# Side-chain edits in a helical minibinder against a DUF86 domain-containing protein

The target is a DUF86 domain-containing protein from Magnetospirillum sp. UT-4: MAVSKAMEVLGEAARRIPDHIRECHPDIPWRDIVGMRNTLAHAYSGVDLHMLFATARQSVPLLLKELPAVIATAKEFG

The starting design is a 72-residue minibinder: SPPPLSIEELEEKQEKLVEKFKEAVKEGDKEKKEEVAEENEELVNQAVEQGIAILAVQFAANQLLITADIVQ

The site is a largely hydrophobic surface formed by the target's helices, with A6, M7, V9, L10, A13 and A14 on one side and F53, V60, P61, L63, L64, L67 and I71 on the other. The binder lays its third helix along this surface, presenting I54, V57, A60, A61, L64 and L65, while V44 reaches in from its second helix.

All structures and binding outcomes here are computed predictions, not measurements. Each design is built from and compared with the parent, meaning the best design so far. Edits always refer to the binder.

## A53V+L65G

Once A53V+L65G is introduced, the predicted interaction weakens greatly. In the parent, binder A53 grazes target A13, R16 and I17, while binder L65 rests on target V60 and P61. The variant cannot be placed reliably. Glycine removes a hydrophobic side chain and may loosen the helix, though valine could share the blame.

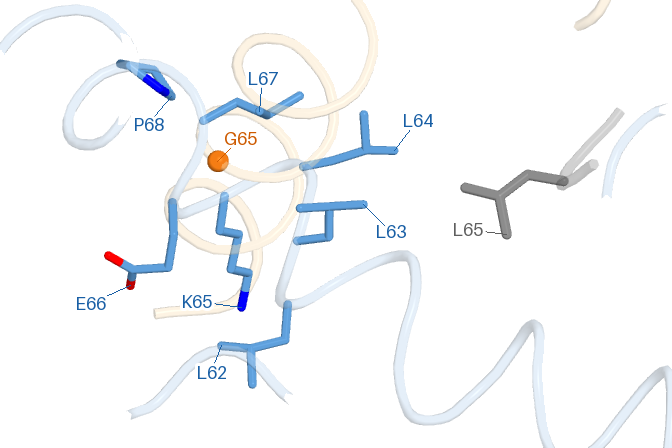
L65G, laid onto the parent's pose, is shown with the old side chain in gray, the new residue in orange and target residues, including L63, L64 and L67, in blue. Here and below, any dashes link polar atoms that lie close in one sampled model; the text follows the consensus of the predictions, so the two can differ.

## E34V+V57F

Predicted affinity following E34V+V57F turns out far lower. Binder E34, in the second helix, has no lasting target contact, whereas binder V57 sits in a pocket of target L10, A13, A14, L63 and L67. No dependable binding mode emerges, perhaps because a rigid phenyl ring overfills that pocket.

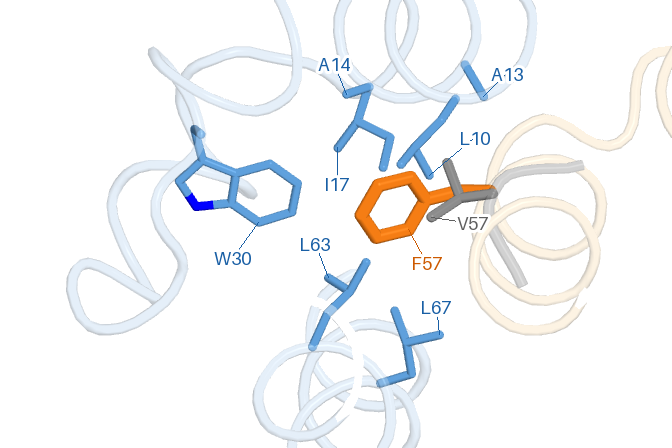
V57F is shown with target L10, A14, W30 and L67.

## V57I+Q58L

The V57I+Q58L variant is expected to bind less tightly than the parent. Isoleucine enlarges the pocket residue while keeping valine's β-branch, and leucine replaces a glutamine lying against target L67. The new contacts are uncertain, but extra hydrophobicity alone seems insufficient here.

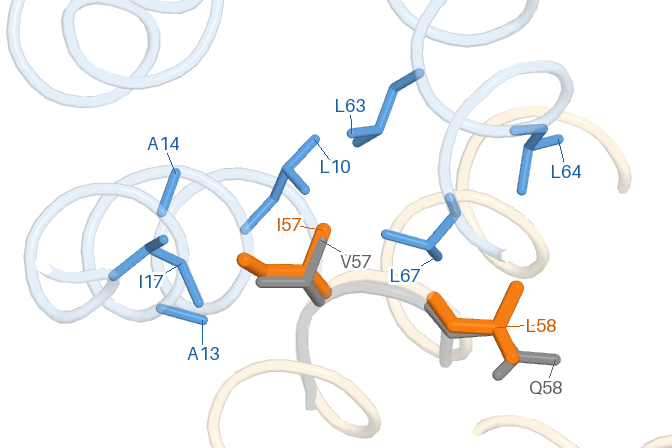
V57I+Q58L is shown with target L10, A14, L64 and L67.

## V57E+Q72M

The computed verdict on V57E+Q72M is much worse binding, with no well-defined complex. Glutamate would bring a charge into the nonpolar pocket, probably at a heavy cost in desolvation. The edit to the binder's terminal Q72, which meets target F53 in the parent, cannot be judged separately.

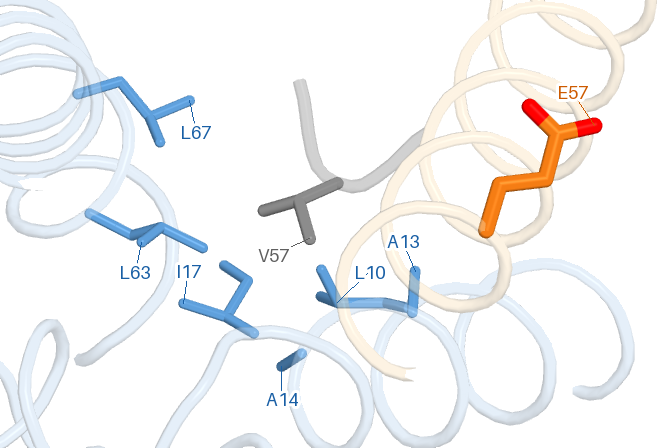
V57E is overlaid on the parent's pose beside target L10, A14, L63 and L67.

## A61F+Q63L

If A61F+Q63L is made, binding is predicted to be far poorer. In the parent, binder A61 contacts target L64, and binder Q63 contacts target A6. The variant's placement is unresolved, but a ring in place of a methyl group could hold the helices apart.

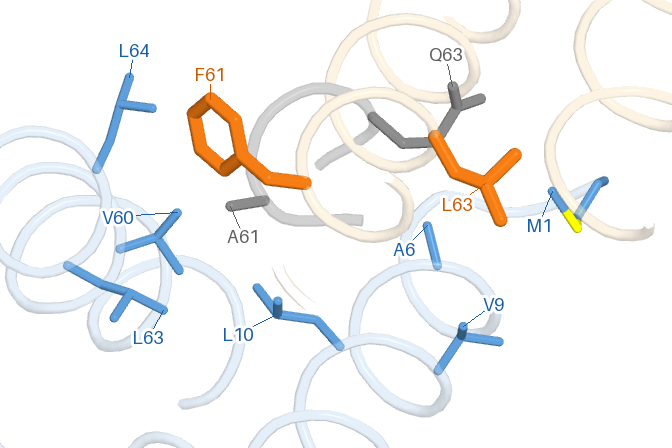
A61F+Q63L is shown with target A6, L10, V60 and L64.

## A61T

Once A61T is introduced, the modelled interaction weakens sharply and no reliable arrangement remains. This lone edit isolates binder position 61. Beside target L64, there appears to be little tolerance for even a modestly larger side chain, although threonine's hydroxyl and lower helix propensity may also matter.

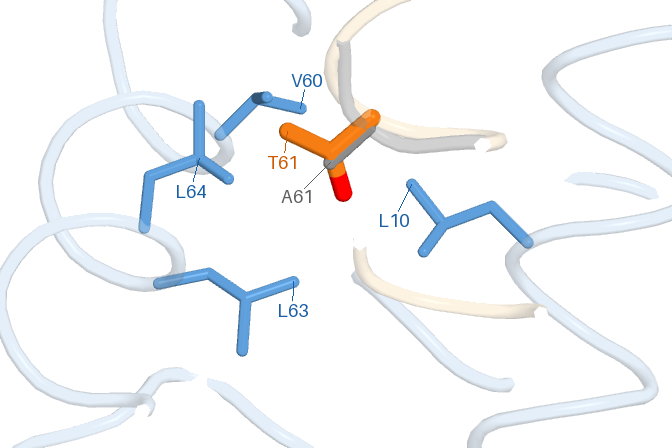
A61T is overlaid on the parent's pose beside target L10, V60, L63 and L64.

## Q63M+L65N

Computed affinity following Q63M+L65N is far lower, and the geometry is uncertain. Methionine could plausibly keep the contact with target A6, but polar asparagine is a poor substitute for leucine against target V60 and P61. Both designs lacking binder L65 fare badly, though each carries another edit.

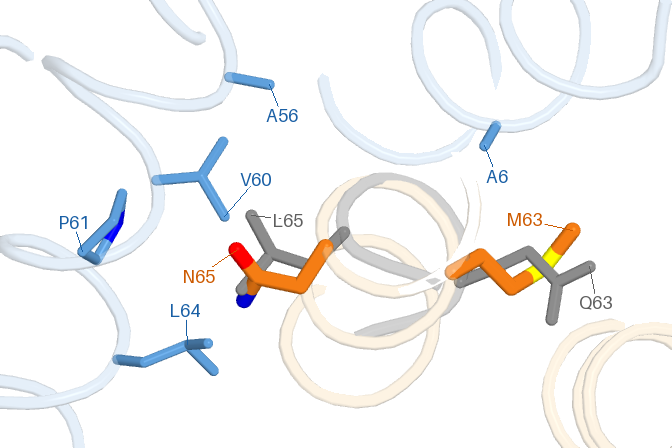
Q63M+L65N is overlaid on the parent's pose beside target A6, V60 and P61.

## A56G+A61F

The A56G+A61F variant is predicted to bind far less tightly than the parent, and its contacts cannot be assigned. Binder A56 only brushes target A13, but glycine there may destabilize the helix. Phenylalanine again replaces binder A61, consistent with a shortage of room beside target L64.

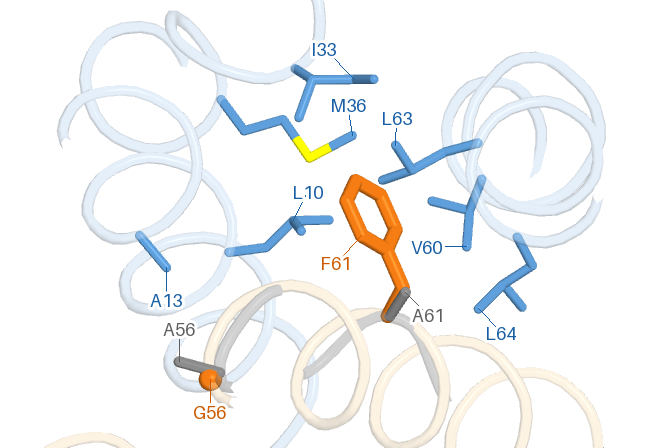
A56G+A61F is overlaid on the parent's pose beside target L10, A13, V60 and L64.

## V57L+Q58Y

The computed verdict on V57L+Q58Y is improved binding, and this design becomes the parent. Binder L57 keeps target L10, A14, L63 and L67 as partners and trades target A13 for W30. Binder Y58 spreads over target L64, L67 and I71, where glutamine met only L67.

Leucine branches farther from the backbone than valine or isoleucine, which may let it reach deeper while tyrosine covers the pocket's rim, but neither edit is isolated. Among other shifts, binder E11 gains a salt bridge with target K75, and target V60 passes from binder L65 to binder L64.

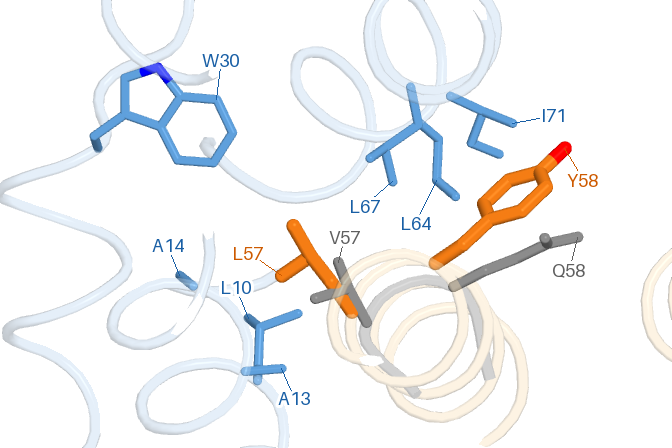
V57L+Q58Y is shown with target L10, W30, L64, L67 and I71.

## L57N+L64P

If L57N+L64P is made, binding is expected to be far poorer. No trustworthy complex results, and either edit could be responsible. Asparagine puts a polar amide in the pocket, while proline probably distorts the helix where binder L64 covers target V3, A6, M7 and V60.

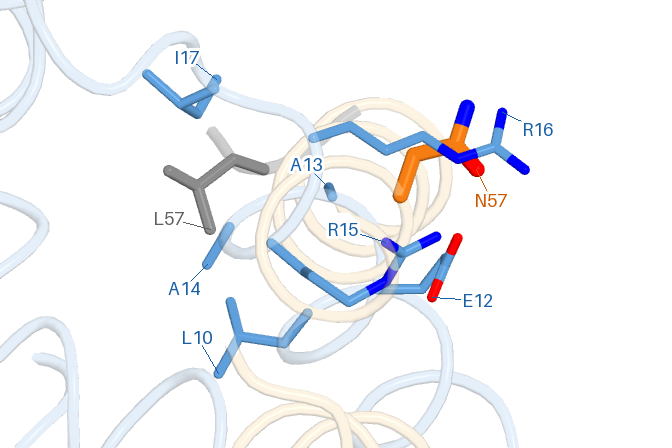
L57N is overlaid on the parent's pose beside target L10, A13 and A14.

## L55R+L64Y

Once L55R+L64Y is introduced, the predicted interaction weakens greatly. Binder R55 engages target I71 more fully than leucine did, but brings positive charge near target K75, whose salt bridge with binder E11 disappears. Binder Y64 keeps target V3, M7 and V60 and exchanges target A6 for A56. Repulsion, the bulkier ring or both may outweigh the packing gained elsewhere.

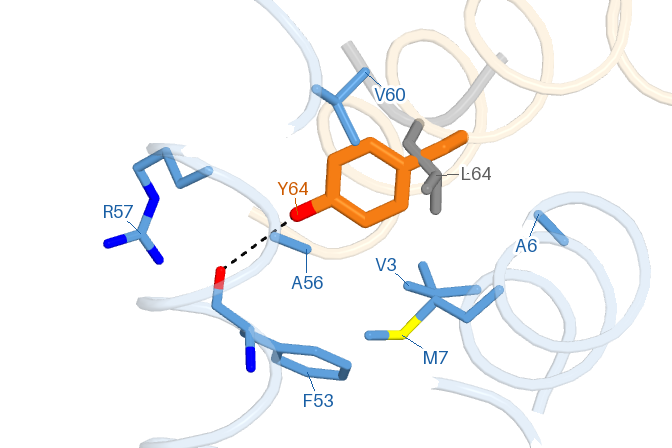
L64Y is shown with target V3, M7, A56 and V60.

## E11F+L57H

Modelled affinity following E11F+L57H turns out far lower, without a clear docking position. Phenylalanine cannot form the first helix's salt bridge with target K75, and histidine's polar ring probably suits the pocket around target L10 and W30 less well than leucine.

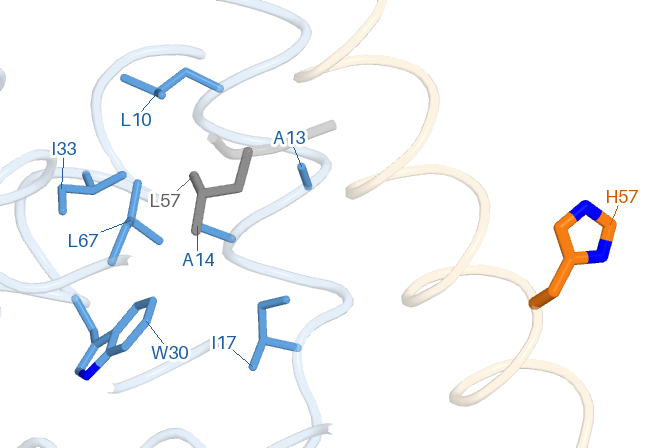
L57H is overlaid on the parent's pose beside target L10, A14, W30 and L67.

## N62A+L64I

The N62A+L64I variant is expected to bind about as tightly as the parent, and is not carried forward. Binder position 62 only skims target L64 with either side chain. Binder I64 retains leucine's partners and adds target L10 and A56, suggesting that this patch accepts either aliphatic shape without rewarding the added contacts.

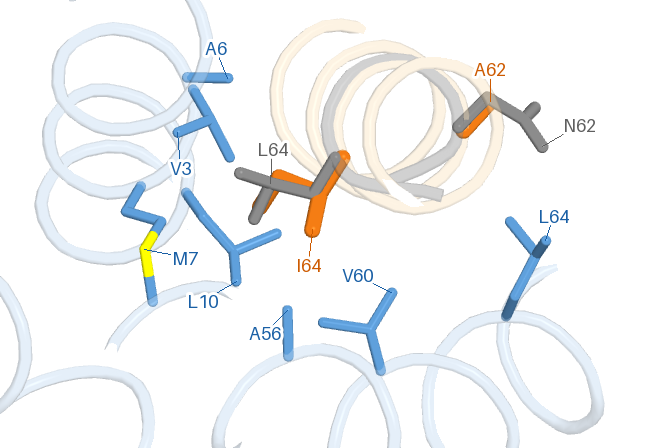
N62A+L64I is shown with target M7, L10, A56, V60 and L64.

## Y58Q+A60G

The predicted verdict on Y58Q+A60G is much worse binding. The restored glutamine keeps target L67 but gives up target L64 and I71. Glycine hardly reaches target L10, where alanine sat against V9 and L10. The salt bridge to target K75 also goes, and binder L57 loses target L67. Thinner packing and a more flexible helix may both contribute.

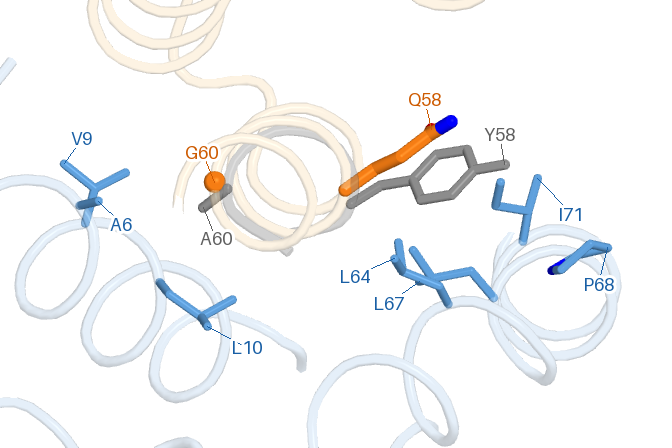
Y58Q+A60G is shown with target V9, L10, L64, L67 and I71.

## T67D

If T67D is made, predicted binding is comparable, and the parent is retained. Threonine's contact with target V3 fades to a light touch with aspartate, while binder N45 gains a hydrogen bond to target K5. Binder position 67 seems peripheral enough to tolerate a charge.

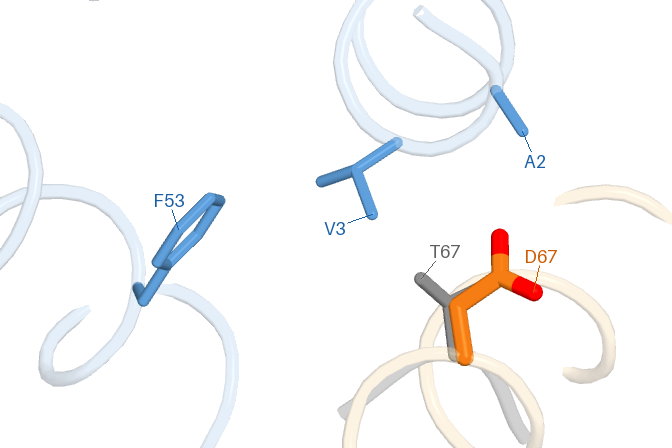
T67D is shown with target A2, V3 and F53.

## A60I+N62E

Once A60I+N62E is introduced, the computed interaction weakens severely and the binder's position becomes uncertain. Isoleucine may be too large for alanine's place against target V9 and L10, although the new charge near target L64 could also be costly.

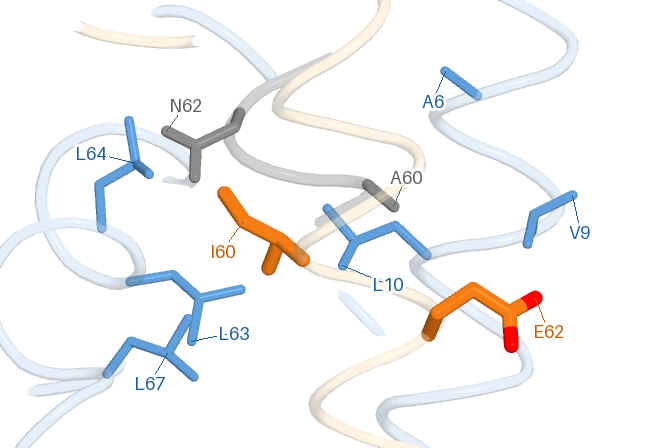
A60I+N62E is shown with target V9, L10 and L64.

## A53P

Predicted affinity following A53P turns out higher, making this the new parent. Alanine leans on target R16, and proline keeps that contact while adding target A13. Near the start of a helix, proline is more readily accommodated than in the middle, so it may steady the backbone while supplying nonpolar surface.

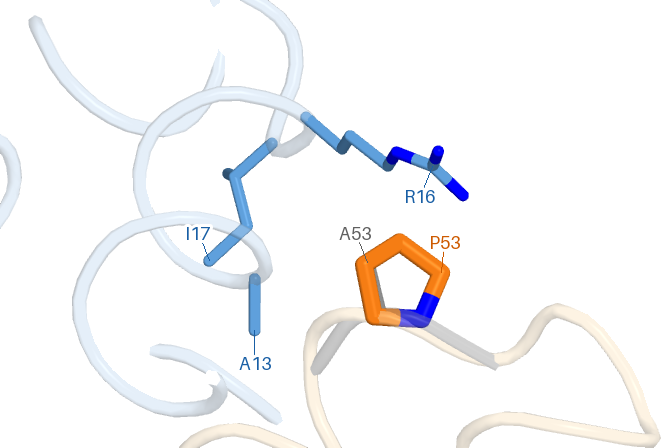
A53P is shown with target A13, R16 and I17.

## V44Q+I54A

The V44Q+I54A variant is expected to bind more tightly than the parent, and replaces it. Binder Q44 preserves valine's contact with target V9, while binder A54 keeps target I71 but releases V70. Elsewhere, binder E8 gains a salt bridge with target K75, binder P53 reaches target I17, and binder Q72 hydrogen-bonds to target R57. The smaller alanine may let the binder settle differently, but the edits' effects cannot be separated.

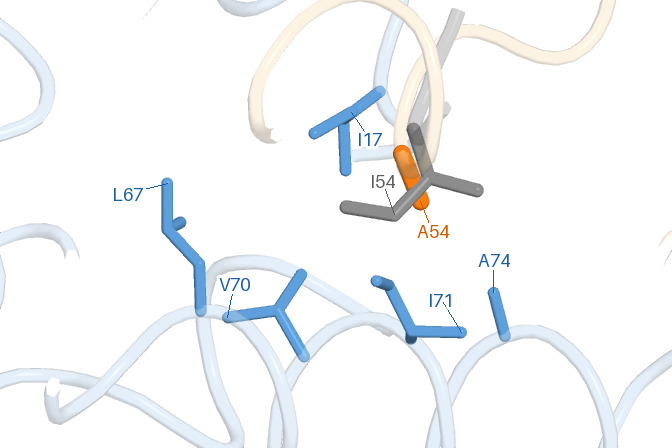
I54A is shown with target I17, V70, I71 and A74.

## D69Y

The computed verdict on D69Y is much worse binding, so the parent stands. Binder D69 has no persistent target contact, and tyrosine merely grazes target R57. The contacts do not explain so large a loss, though a longer-range attraction between aspartate and that arginine is possible.

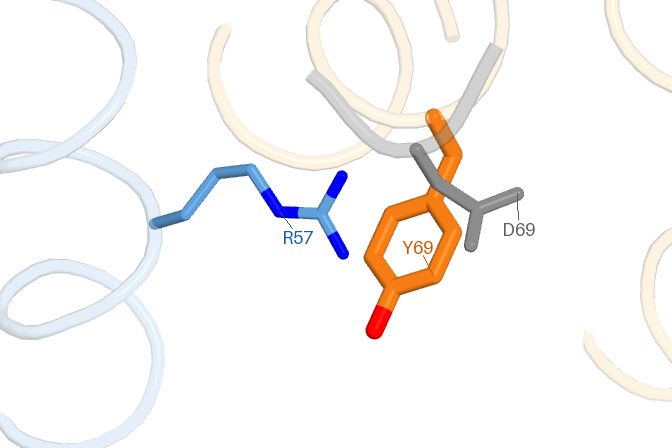
D69Y is shown with target R57.

## The final design and what the target favors

The best design carries V44Q+A53P+I54A+V57L+Q58Y and is predicted to bind far better than the start, with a confidently modelled interface.

Its sequence is: SPPPLSIEELEEKQEKLVEKFKEAVKEGDKEKKEEVAEENEELQNQAVEQGIPALALYFAANQLLITADIVQ

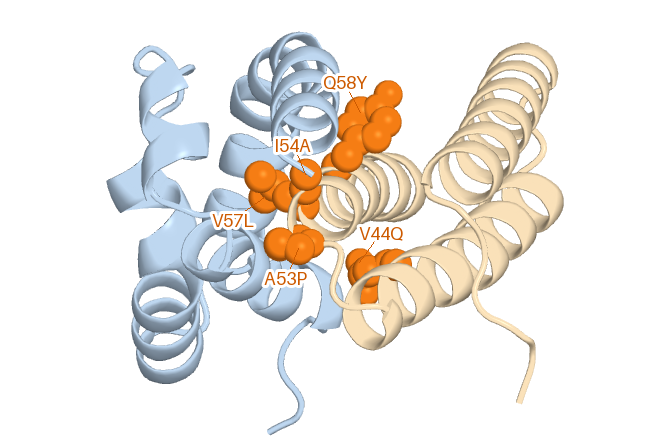
The final complex is shown with the target in pale blue, the binder in pale orange and the side chains that differ from the start as orange spheres.

The predictions favor a binder whose third helix matches the hydrophobic site in shape. At its center, they favor leucine at binder position 57, reaching target L10, A14, W30 and L67, paired with tyrosine at binder position 58 across target L64, L67, P68 and I71. Farther along the binder, they favor small alanines at 60 and especially 61, an aliphatic leucine or isoleucine at 64, and leucine at 65.

Around this core, the preferred binder has proline at 53, alanine at 54 together with glutamine at 44, and aspartate at 69. Its E8 and E11 pair with target K75, and its C-terminal end hydrogen-bonds to target R57.

On the binder, the predictions argue most directly against threonine at 61 and tyrosine at 69. From combined edits, they also suggest avoiding aromatic or polar residues at 57, glycine or proline within the central stretch of the third helix, added bulk at 60, 61 or 64, loss of the hydrophobic side chain at 65, and positive charge near target K75.